# Refining a minibinder against a PIN domain-containing protein

The surface this binder covers is mostly helical, with aromatic and aliphatic patches set among acidic and basic side chains. It belongs to a PIN domain-containing protein from the DPANN group, and the sequence shown may be a single domain of that protein.

Target sequence: MLDYKLVKMAKNLFLLDTQIWIDHYLERGPDGIYGEQALKLILKIIEDDAKVVFSNFNEKEMKAIGLSQTGINSLLSMIKPNHIKRVSVTKTQFEEAHRLAKQRNIPFGDSVHAILARDNDAQMVSRDEKDFRKIKDISEYKEPKDLI

Starting binder, 86 residues: EEEEEEEDDFFNFFSNDDSDDDDDDDDSDFSKKHFRRFYERQIKFALDRLIKALKEGKNNGKSSKRVMKYAEILIYLIDNYIEFLQ

The predicted pose of the binder on its target:
């Protein structure tokens, strides 16, 4: 009997950067592969009784590209509230994110996500190697394909 | 000058810049039609996973947990889809 030895995720909390949520919704990538990987990751998180971290910064980025609150709720529609840890960026985190972004020459948003992942002991999830490789000391990221 | 980007920037960034709750659905990527397709895609995936869990359970005897989990997801999605359509 080997079913309890199936790979369980090492972490109980996963912070998906906003692009991962958008990949899921828009089925992005060649033949939709990035969207499929995002969907498979969300299902695996639920299956393993883990949670996604969903922040007010995720919401801000989504609203900036045109999503309404109803649209944001729809993006989360397969995830029951008990699988969602909702967090808000603190002033200290916001200030640290600005400093980190300037120091490492990366977008402010990536800095916010990495700091939130660190402070919530969550696995940072992103496909943006270019920027997240520069802040592995803050939070080490993984791509959806490496988690599914 | 040195502190103007501290508290005011933080507060302004996360507060009350929503112009209104005008859902004029002006963006085709976020239209009701695209969200309907998104719900239906998720439902199809959950159904496919439920079917796979049913097949696996016949072979290894642990099917009830995975079956129940994907059934729960499927029901939750359908409930949300019904609410979205109203």
């Amino acid at each position: 009997m080997l079913d309890y030895k199936l790979v369980k995720m090492a972490k109980n909390l996963f912070l998906l950067d906003t692009q991962i949520w958008i990949d899921h919704y828009l089925e992005r990538g060649p033949d939709g592969i990035y969207g499929e990987q995002a969907l498979k990751l969300i299902l695996k998180i639920i299956e393993d009784d883990a949670k996604v971290v969903f922040s007010n910064f995720n919401e801000k980025e989504m609203k900036a590209i045109g999503l309404s609150q109803t649209g944001i709720n729809s993006l989360l529609s397969m995830i029951k509230p008990n699988h969602i840890k909702r967090v808000s960026v603190t002033k200290t985190q916001f200030e640290e994110a600005h400093r980190l972004a300037k120091q490492r020459n990366i977008p402010f948003g990536d800095s916010v996500h990495a700091i939130l992942a660190r402070d919530n002991d969550a696995q940072m999830v992103s496909r943006d190697e270019k920027d997240f490789r520069k802040i592995k000391d803050i939070s080490e990221y993984k791509e959806p394909k490496d988690l599914i | 000058e040195e502190e103007e980007e501290e508290e005011d920037d933080f507060f302004n960034f996360f507060s009350n810049d929503d112009s209104d709750d005008d859902d004029d659905d002006d963006d085709s990527d976020f239209s009701k039609k695209h969200f309907r397709r998104f719900y239906e895609r998720q439902i199809k995936f959950a159904l496919d996973r439920l079917i796979k869990a049913l097949k696996e359970g016949k072979n290894n005897g642990k099917s009830s947990k995975r079956v129940m989990k994907y059934a729960e997801i499927l029901i939750y999605l359908i409930d949300n889809y019904i609410e979205f359509l109203q």

Every structure and binding outcome here is a computational prediction, not a measurement. Each step changes the reference, meaning the best design so far, and is compared with it. Residues belong to the binder unless marked as the target's.

## Step 1: R66Q and E72Q

Predicted affinity falls. In helix 3, R66 forms a salt bridge with target E47, whereas neutral Q66 offers only a hydrogen bond. Q72 also loses a faint contact with target K80. Giving up charge pairing is a plausible cause, though the two changes are not tested separately.

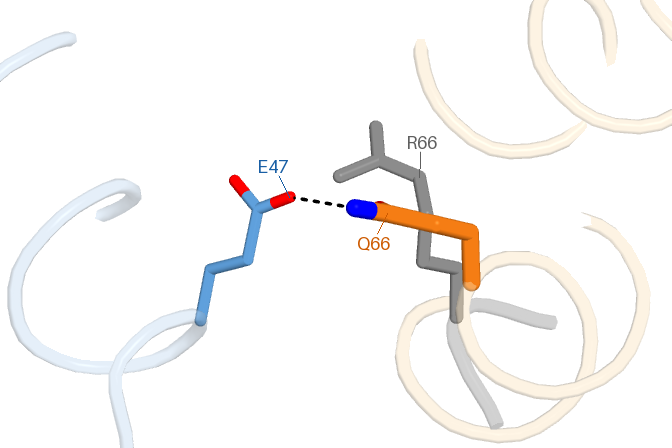
R66Q beside target E47, with the old side chain gray, the new one orange and target residues blue. In every panel, a dashed line is a polar contact in that particular model; the discussion ignores those that don't recur across predictions.

## Step 2: F10Y and Y76Q

The modelled interaction gets much weaker. F10, in helix 1, rests against target V89, T90, K91 and F94, while Y10 lies against target F57 and E61 instead. In helix 3, Y76 covers target residues S77 to K80, but the smaller Q76 only grazes S77. Either disturbance could contribute.

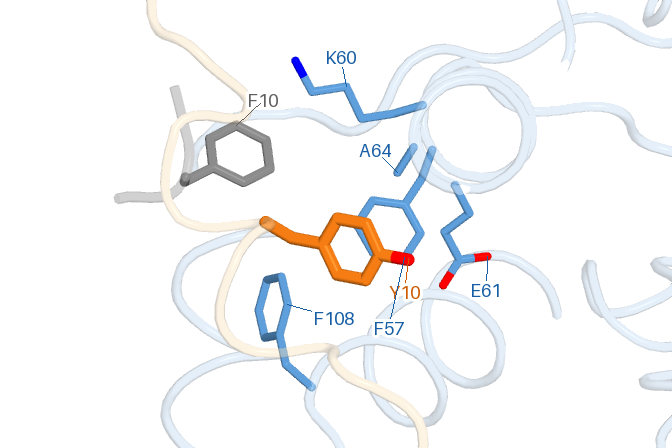
F10Y near target F57, K60 and E61, with the old binder laid onto the new pose.

## Step 3: E7Q and K69H

This pair is predicted to be damaging. Q7 keeps little of the contact between E7 and target K91. In helix 3, the shorter, mostly neutral H69 loses the salt bridge from K69 to target D49, which suggests that a positive charge is useful here.

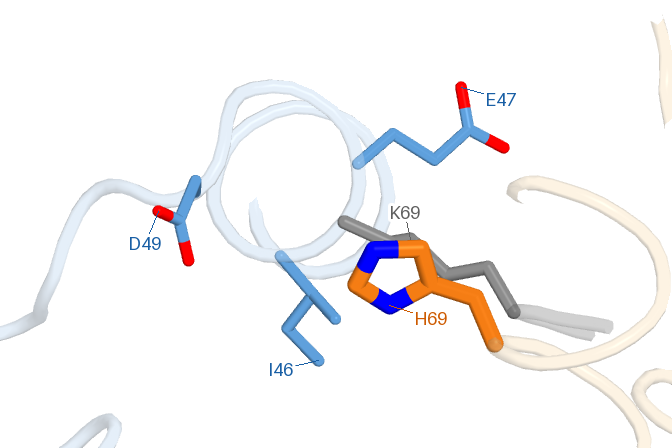
K69H near target I46, E47 and D49.

## Step 4: F30R and F38R

Predicted binding is far weaker, and the binder cannot be placed reliably. In the reference, these helix 2 rings flank target Y25, with F30 also reaching target I65 and L67, and F38 target H24 and L75. Charged side chains probably suit this largely nonpolar patch poorly.

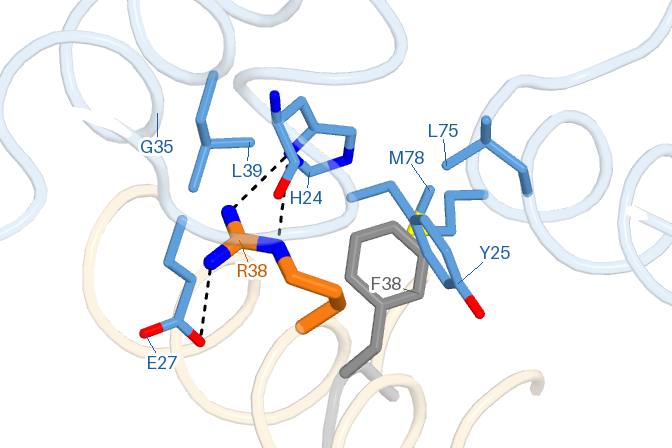
F38R near target H24, Y25 and L75.

## Step 5: F13I, F30H and L77K

Predicted affinity falls sharply, leaving no trustworthy model of the complex. All three helices lose a hydrophobic residue's original fit: F13 sits against target F57 and F94, F30 against target Y25 and L67, and L77 against target M78. The blame cannot be apportioned.

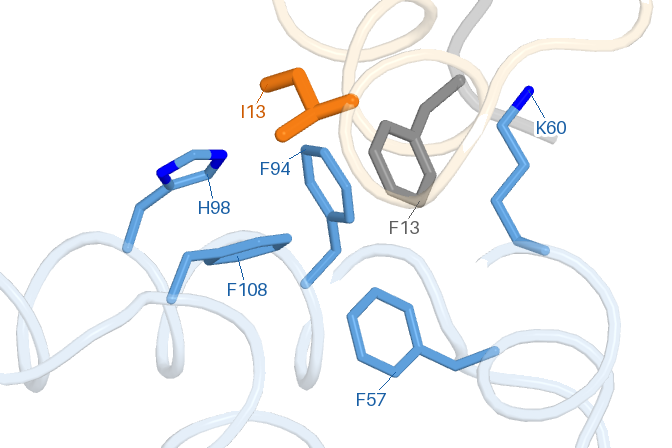
F13I near target F57, K60 and F94, with the variant laid onto the earlier design's pose.

## Step 6: I73V and Y76Q

These changes are predicted to be highly damaging. V73, a carbon smaller than isoleucine, only brushes target I46, and Q76 again gives up most of the tyrosine's contact with target S77 to K80. Two large losses involving Y76Q cast suspicion on glutamine here, although it never appears alone.

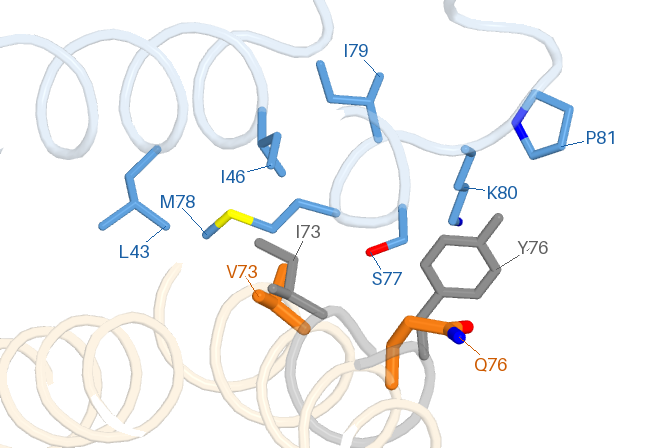
Y76Q and I73V near target I46 and S77 to P81.

## Step 7: D18Q and F45Y

The pair is predicted to be tolerated, with no clear change, so the reference stays. Loop residue D18 has only a marginal contact with target K63 to lose. In helix 2, Y45 leaves target E36 but stays against L39, so there seems to be room for a hydroxyl.

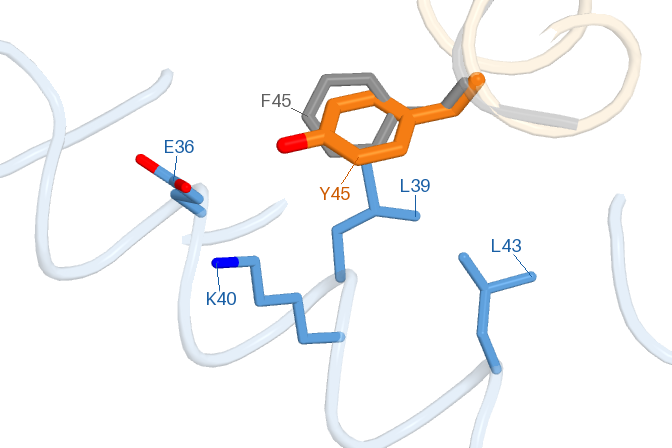
F45Y near target E36, L39, K40 and L43.

## Step 8: E6Y, H34M and K62G

The modelled interaction gets weaker. Y6 removes a possible repulsion from target E95 and meets target H98, M34 settles against target Y25, and position 62 remains away from the interface. However, the binder shifts, and helix 1 loses contacts with target K60, T90 and K91. Those losses may outweigh the local gains.

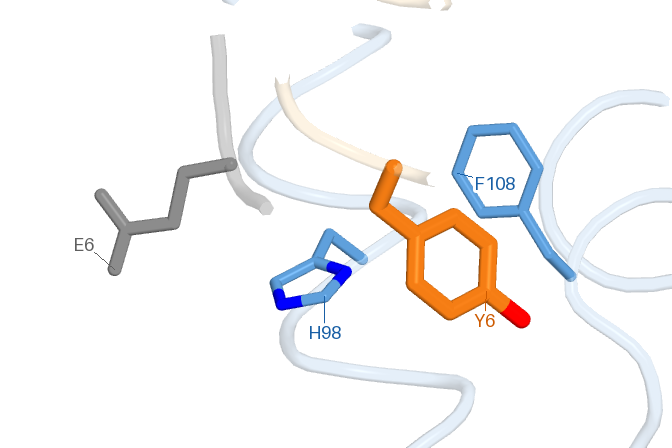
E6Y near target H98 and F108, with the old binder laid onto the new pose.

## Step 9: D29W, F45W and N80L

Predicted binding is much weaker. W29 keeps the aspartate's contacts with target Y25 and L26, and W45 retains target L39 but not E36. L80 cannot make the asparagine's hydrogen bond to the backbone of target S77. That lost bond and the bulk of the tryptophans are both possible causes.

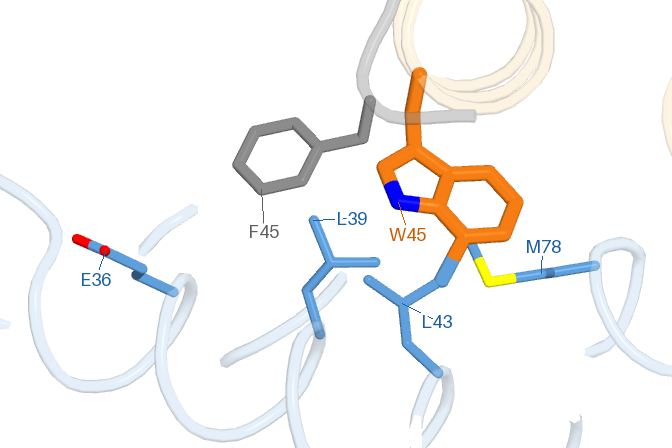
F45W near target E36, L39, L43 and M78.

## Step 10: H34W and F38Y

Predicted affinity falls steeply. W34 leans on target Y25, and Y38 adds hydrogen bonds to target H24 and the backbone of L75. Meanwhile, Q42 loses its hold on target H24. The larger rings may crowd this site, and new hydrogen bonds can bring little when they displace existing ones.

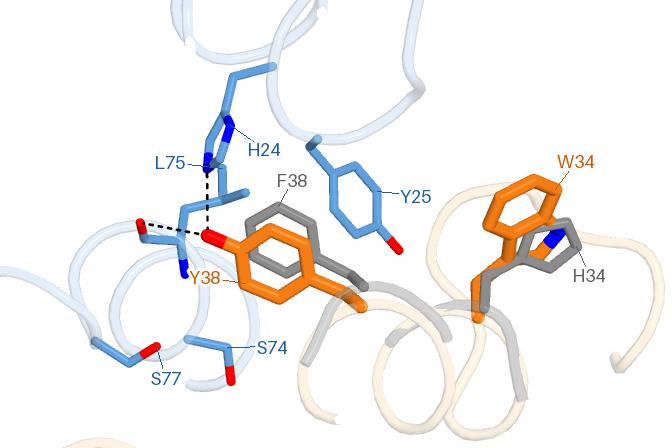
F38Y and H34W near target H24, Y25, S74 and L75.

## Step 11: E4Y and Y70N

Predicted affinity rises, and this design becomes the reference. Position 4 has no lasting target contact before or after. N70 keeps the tyrosine's hydrogen bond to target E47 with a smaller side chain, while I73 now reaches E47 and Y76 bonds to the backbone of target S77. Helix 3 may be seating better, but neither change is isolated.

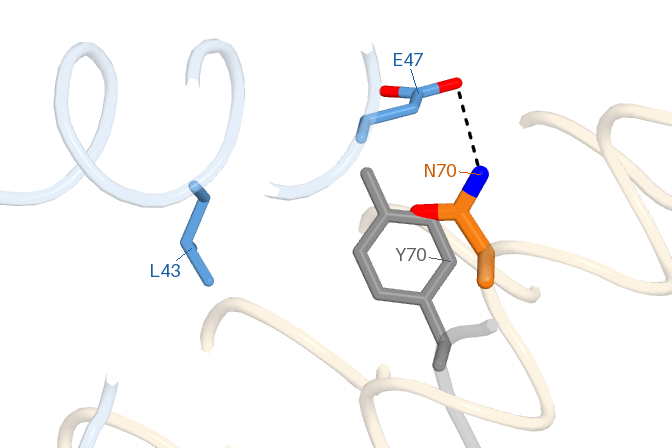
Y70N near target L43 and E47.

## Step 12: E1Q, F30Y and Y76R

Predicted binding is stronger, and all three changes join the reference. Q1 drops a faint contact with target K102. The binder shifts, taking Y30 and D29 off the target, so the original F30 contacts appear dispensable.

R76 hydrogen-bonds to the backbones of target S77 and I79 and lies along K80, while N80 gains a further bond to target S77. Arginine's reach and multiple donor groups may let it serve here where glutamine does not, though the gain belongs to the combination.

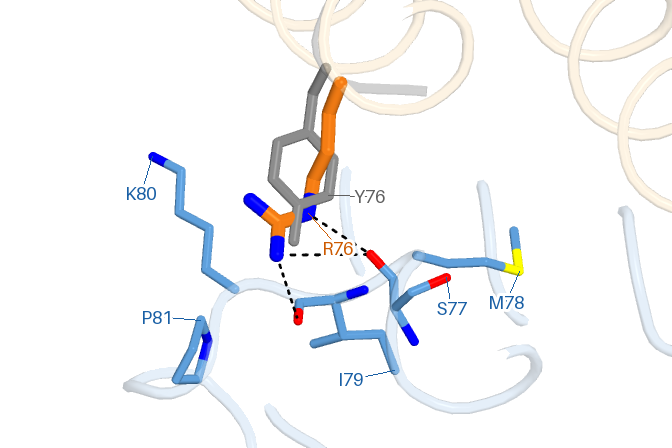
Y76R near target S77, M78, I79 and K80.

## Step 13: F38H, Q42L and I73V

The modelled interaction gets far weaker, and the binder's position becomes uncertain. The changes replace a hydrophobic ring against target Y25 and L75, remove the amide that bonds to target H24, and shorten the side chain against target I46. These losses may compound.

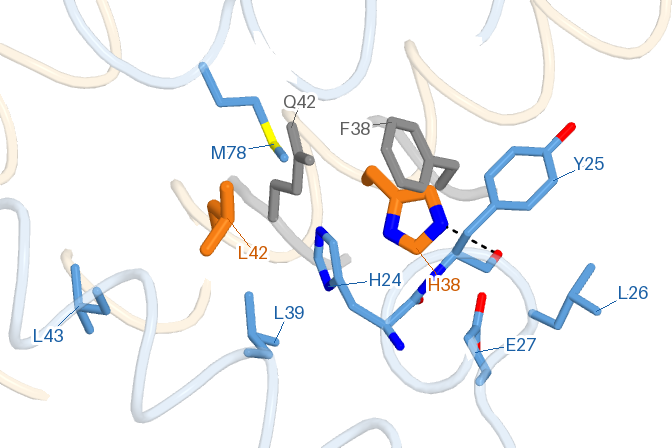
F38H and Q42L near target H24, Y25, L39 and M78.

## Step 14: F10Y and F11M

Predicted affinity is essentially unchanged, and the reference stands. Y10 keeps the contact with target F94 and adds K91, while position 11 stays clear of the target. Tyrosine therefore seems acceptable here, which hints that Y76Q drove the loss in step 2, although the reference has since changed.

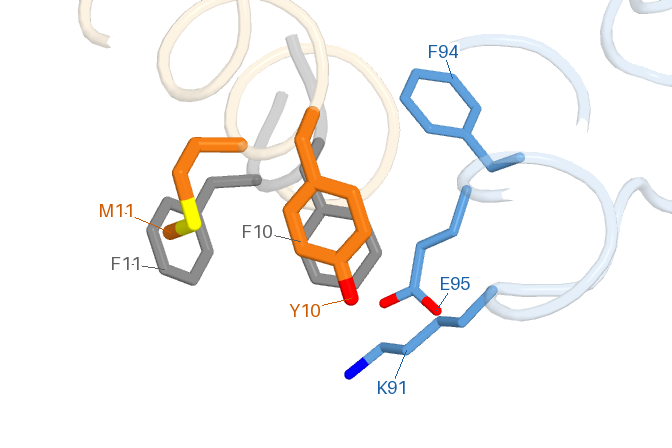
F10Y and F11M near target K91, F94 and E95.

## Step 15: S15Y and F35V

This combination is predicted to be damaging. Loop position 15 makes no persistent contact with either side chain. F35 spans target Y25, T70, G71 and S74, whereas V35 only skims Y25 and S74. Valine is probably too small to cover this surface, despite extra contacts from helix 1.

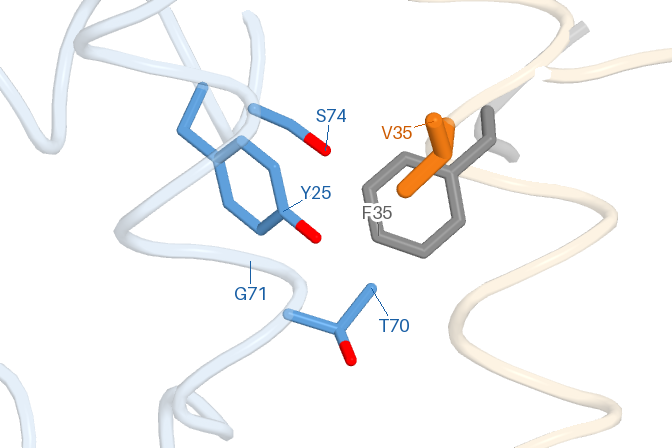
F35V near target Y25, T70, G71 and S74.

## Step 16: S19G and F38H

Predicted binding is weaker. Loop position 19 remains off the target. H38 stays against target H24 and Y25 and hydrogen-bonds to S74, but loses L75. The polar bond apparently does not repay the lost hydrophobic contact.

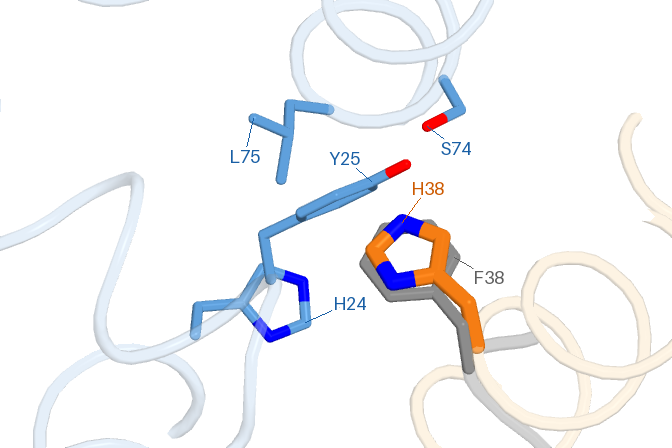
F38H near target H24, Y25, S74 and L75.

## Step 17: E7M and S15Y

Both together are predicted to be tolerated but bring no clear gain, and neither is kept. In a shifted pose, these previously unengaged positions reach the target: M7 meets E95 and H98, and Y15 meets V89 and bonds to its backbone. The contacts do not explain the flat result. Tolerance of S15Y here points to F35V as the problem in step 15.

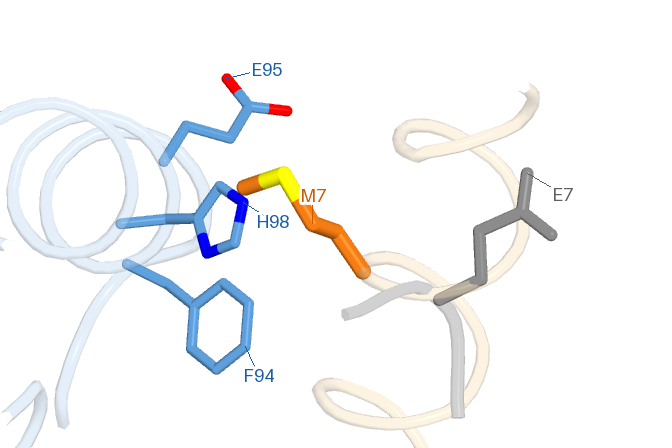
E7M near target F94, E95 and H98.

## Step 18: E7M, D23S and F38H

Predicted affinity falls. M7 gains contact with target K91, and loop position 23 stays out of contact. H38 again loses target L75, this time without a bond to S74. With E7M tolerated in step 17, F38H is the likeliest cause.

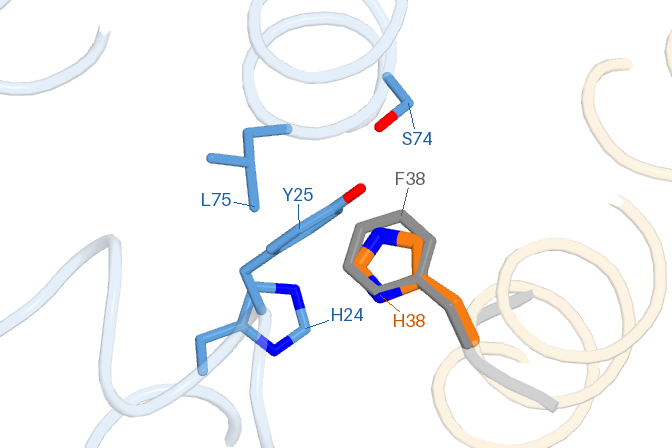
F38H beside target H24, Y25, S74 and L75.

## Step 19: E5P and F35V

The modelled interaction gets weaker. P5 gains contact with target F94, though proline may disturb helix 1. V35 once more leaves target T70 and G71 and hardly reaches Y25 and S74, supporting the idea that this position needs a large side chain.

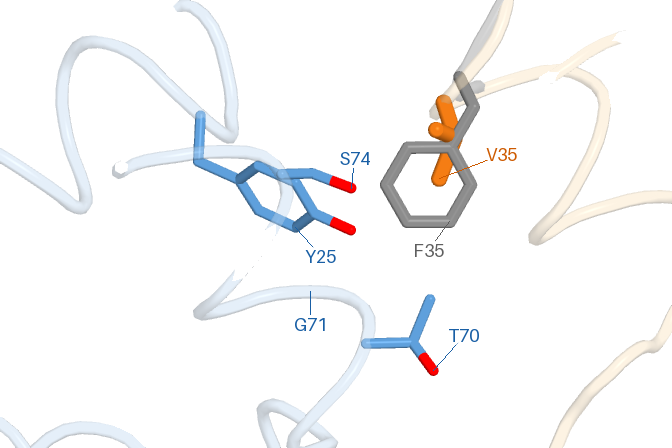
F35V beside target Y25, T70, G71 and S74.

## The resulting design

The best design comes from step 12 and carries E1Q, E4Y, F30Y, Y70N and Y76R. Its predicted binding is far stronger than that of the starting binder, and its interface is modelled with confidence.

Final sequence: QEEYEEEDDFFNFFSNDDSDDDDDDDDSDYSKKHFRRFYERQIKFALDRLIKALKEGKNNGKSSKRVMKNAEILIRLIDNYIEFLQ

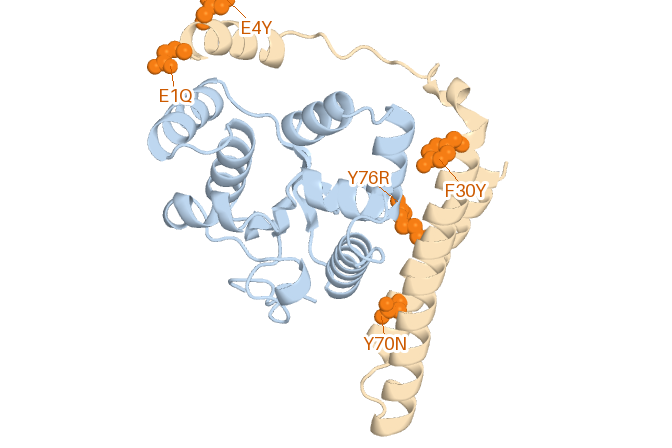
The whole final complex, with the target pale blue, the binder pale orange and the side chains that differ from the start as orange spheres.

## What this target wants from a binder

The predictions favor a hydrophobic core on helix 2, with F35 and F38 against target Y25, S74 and L75, and Q42 hydrogen-bonding to target H24. Phenylalanine or tyrosine can cover target L39 from position 45, or target F94 from position 10.

On helix 3, they favor I73 and L77 against target I46 and M78, a compact N70, and R76 and N80 donating hydrogen bonds to the target backbone around S77. Positive side chains match the acidic patches: R37 and R41 pair with target E27, R49 and R66 with target E47, and K69 with target D49.

The predictions argue against valine at 35, histidine, arginine or tyrosine at 38, glutamine at 76, and removing the charges at 66 and 69. Each of these is inferred from combined changes, with the evidence clearest for F35V and F38H. Extra contacts along helix 1 and the following loop bring no clear predicted benefit, so preserving the core comes first.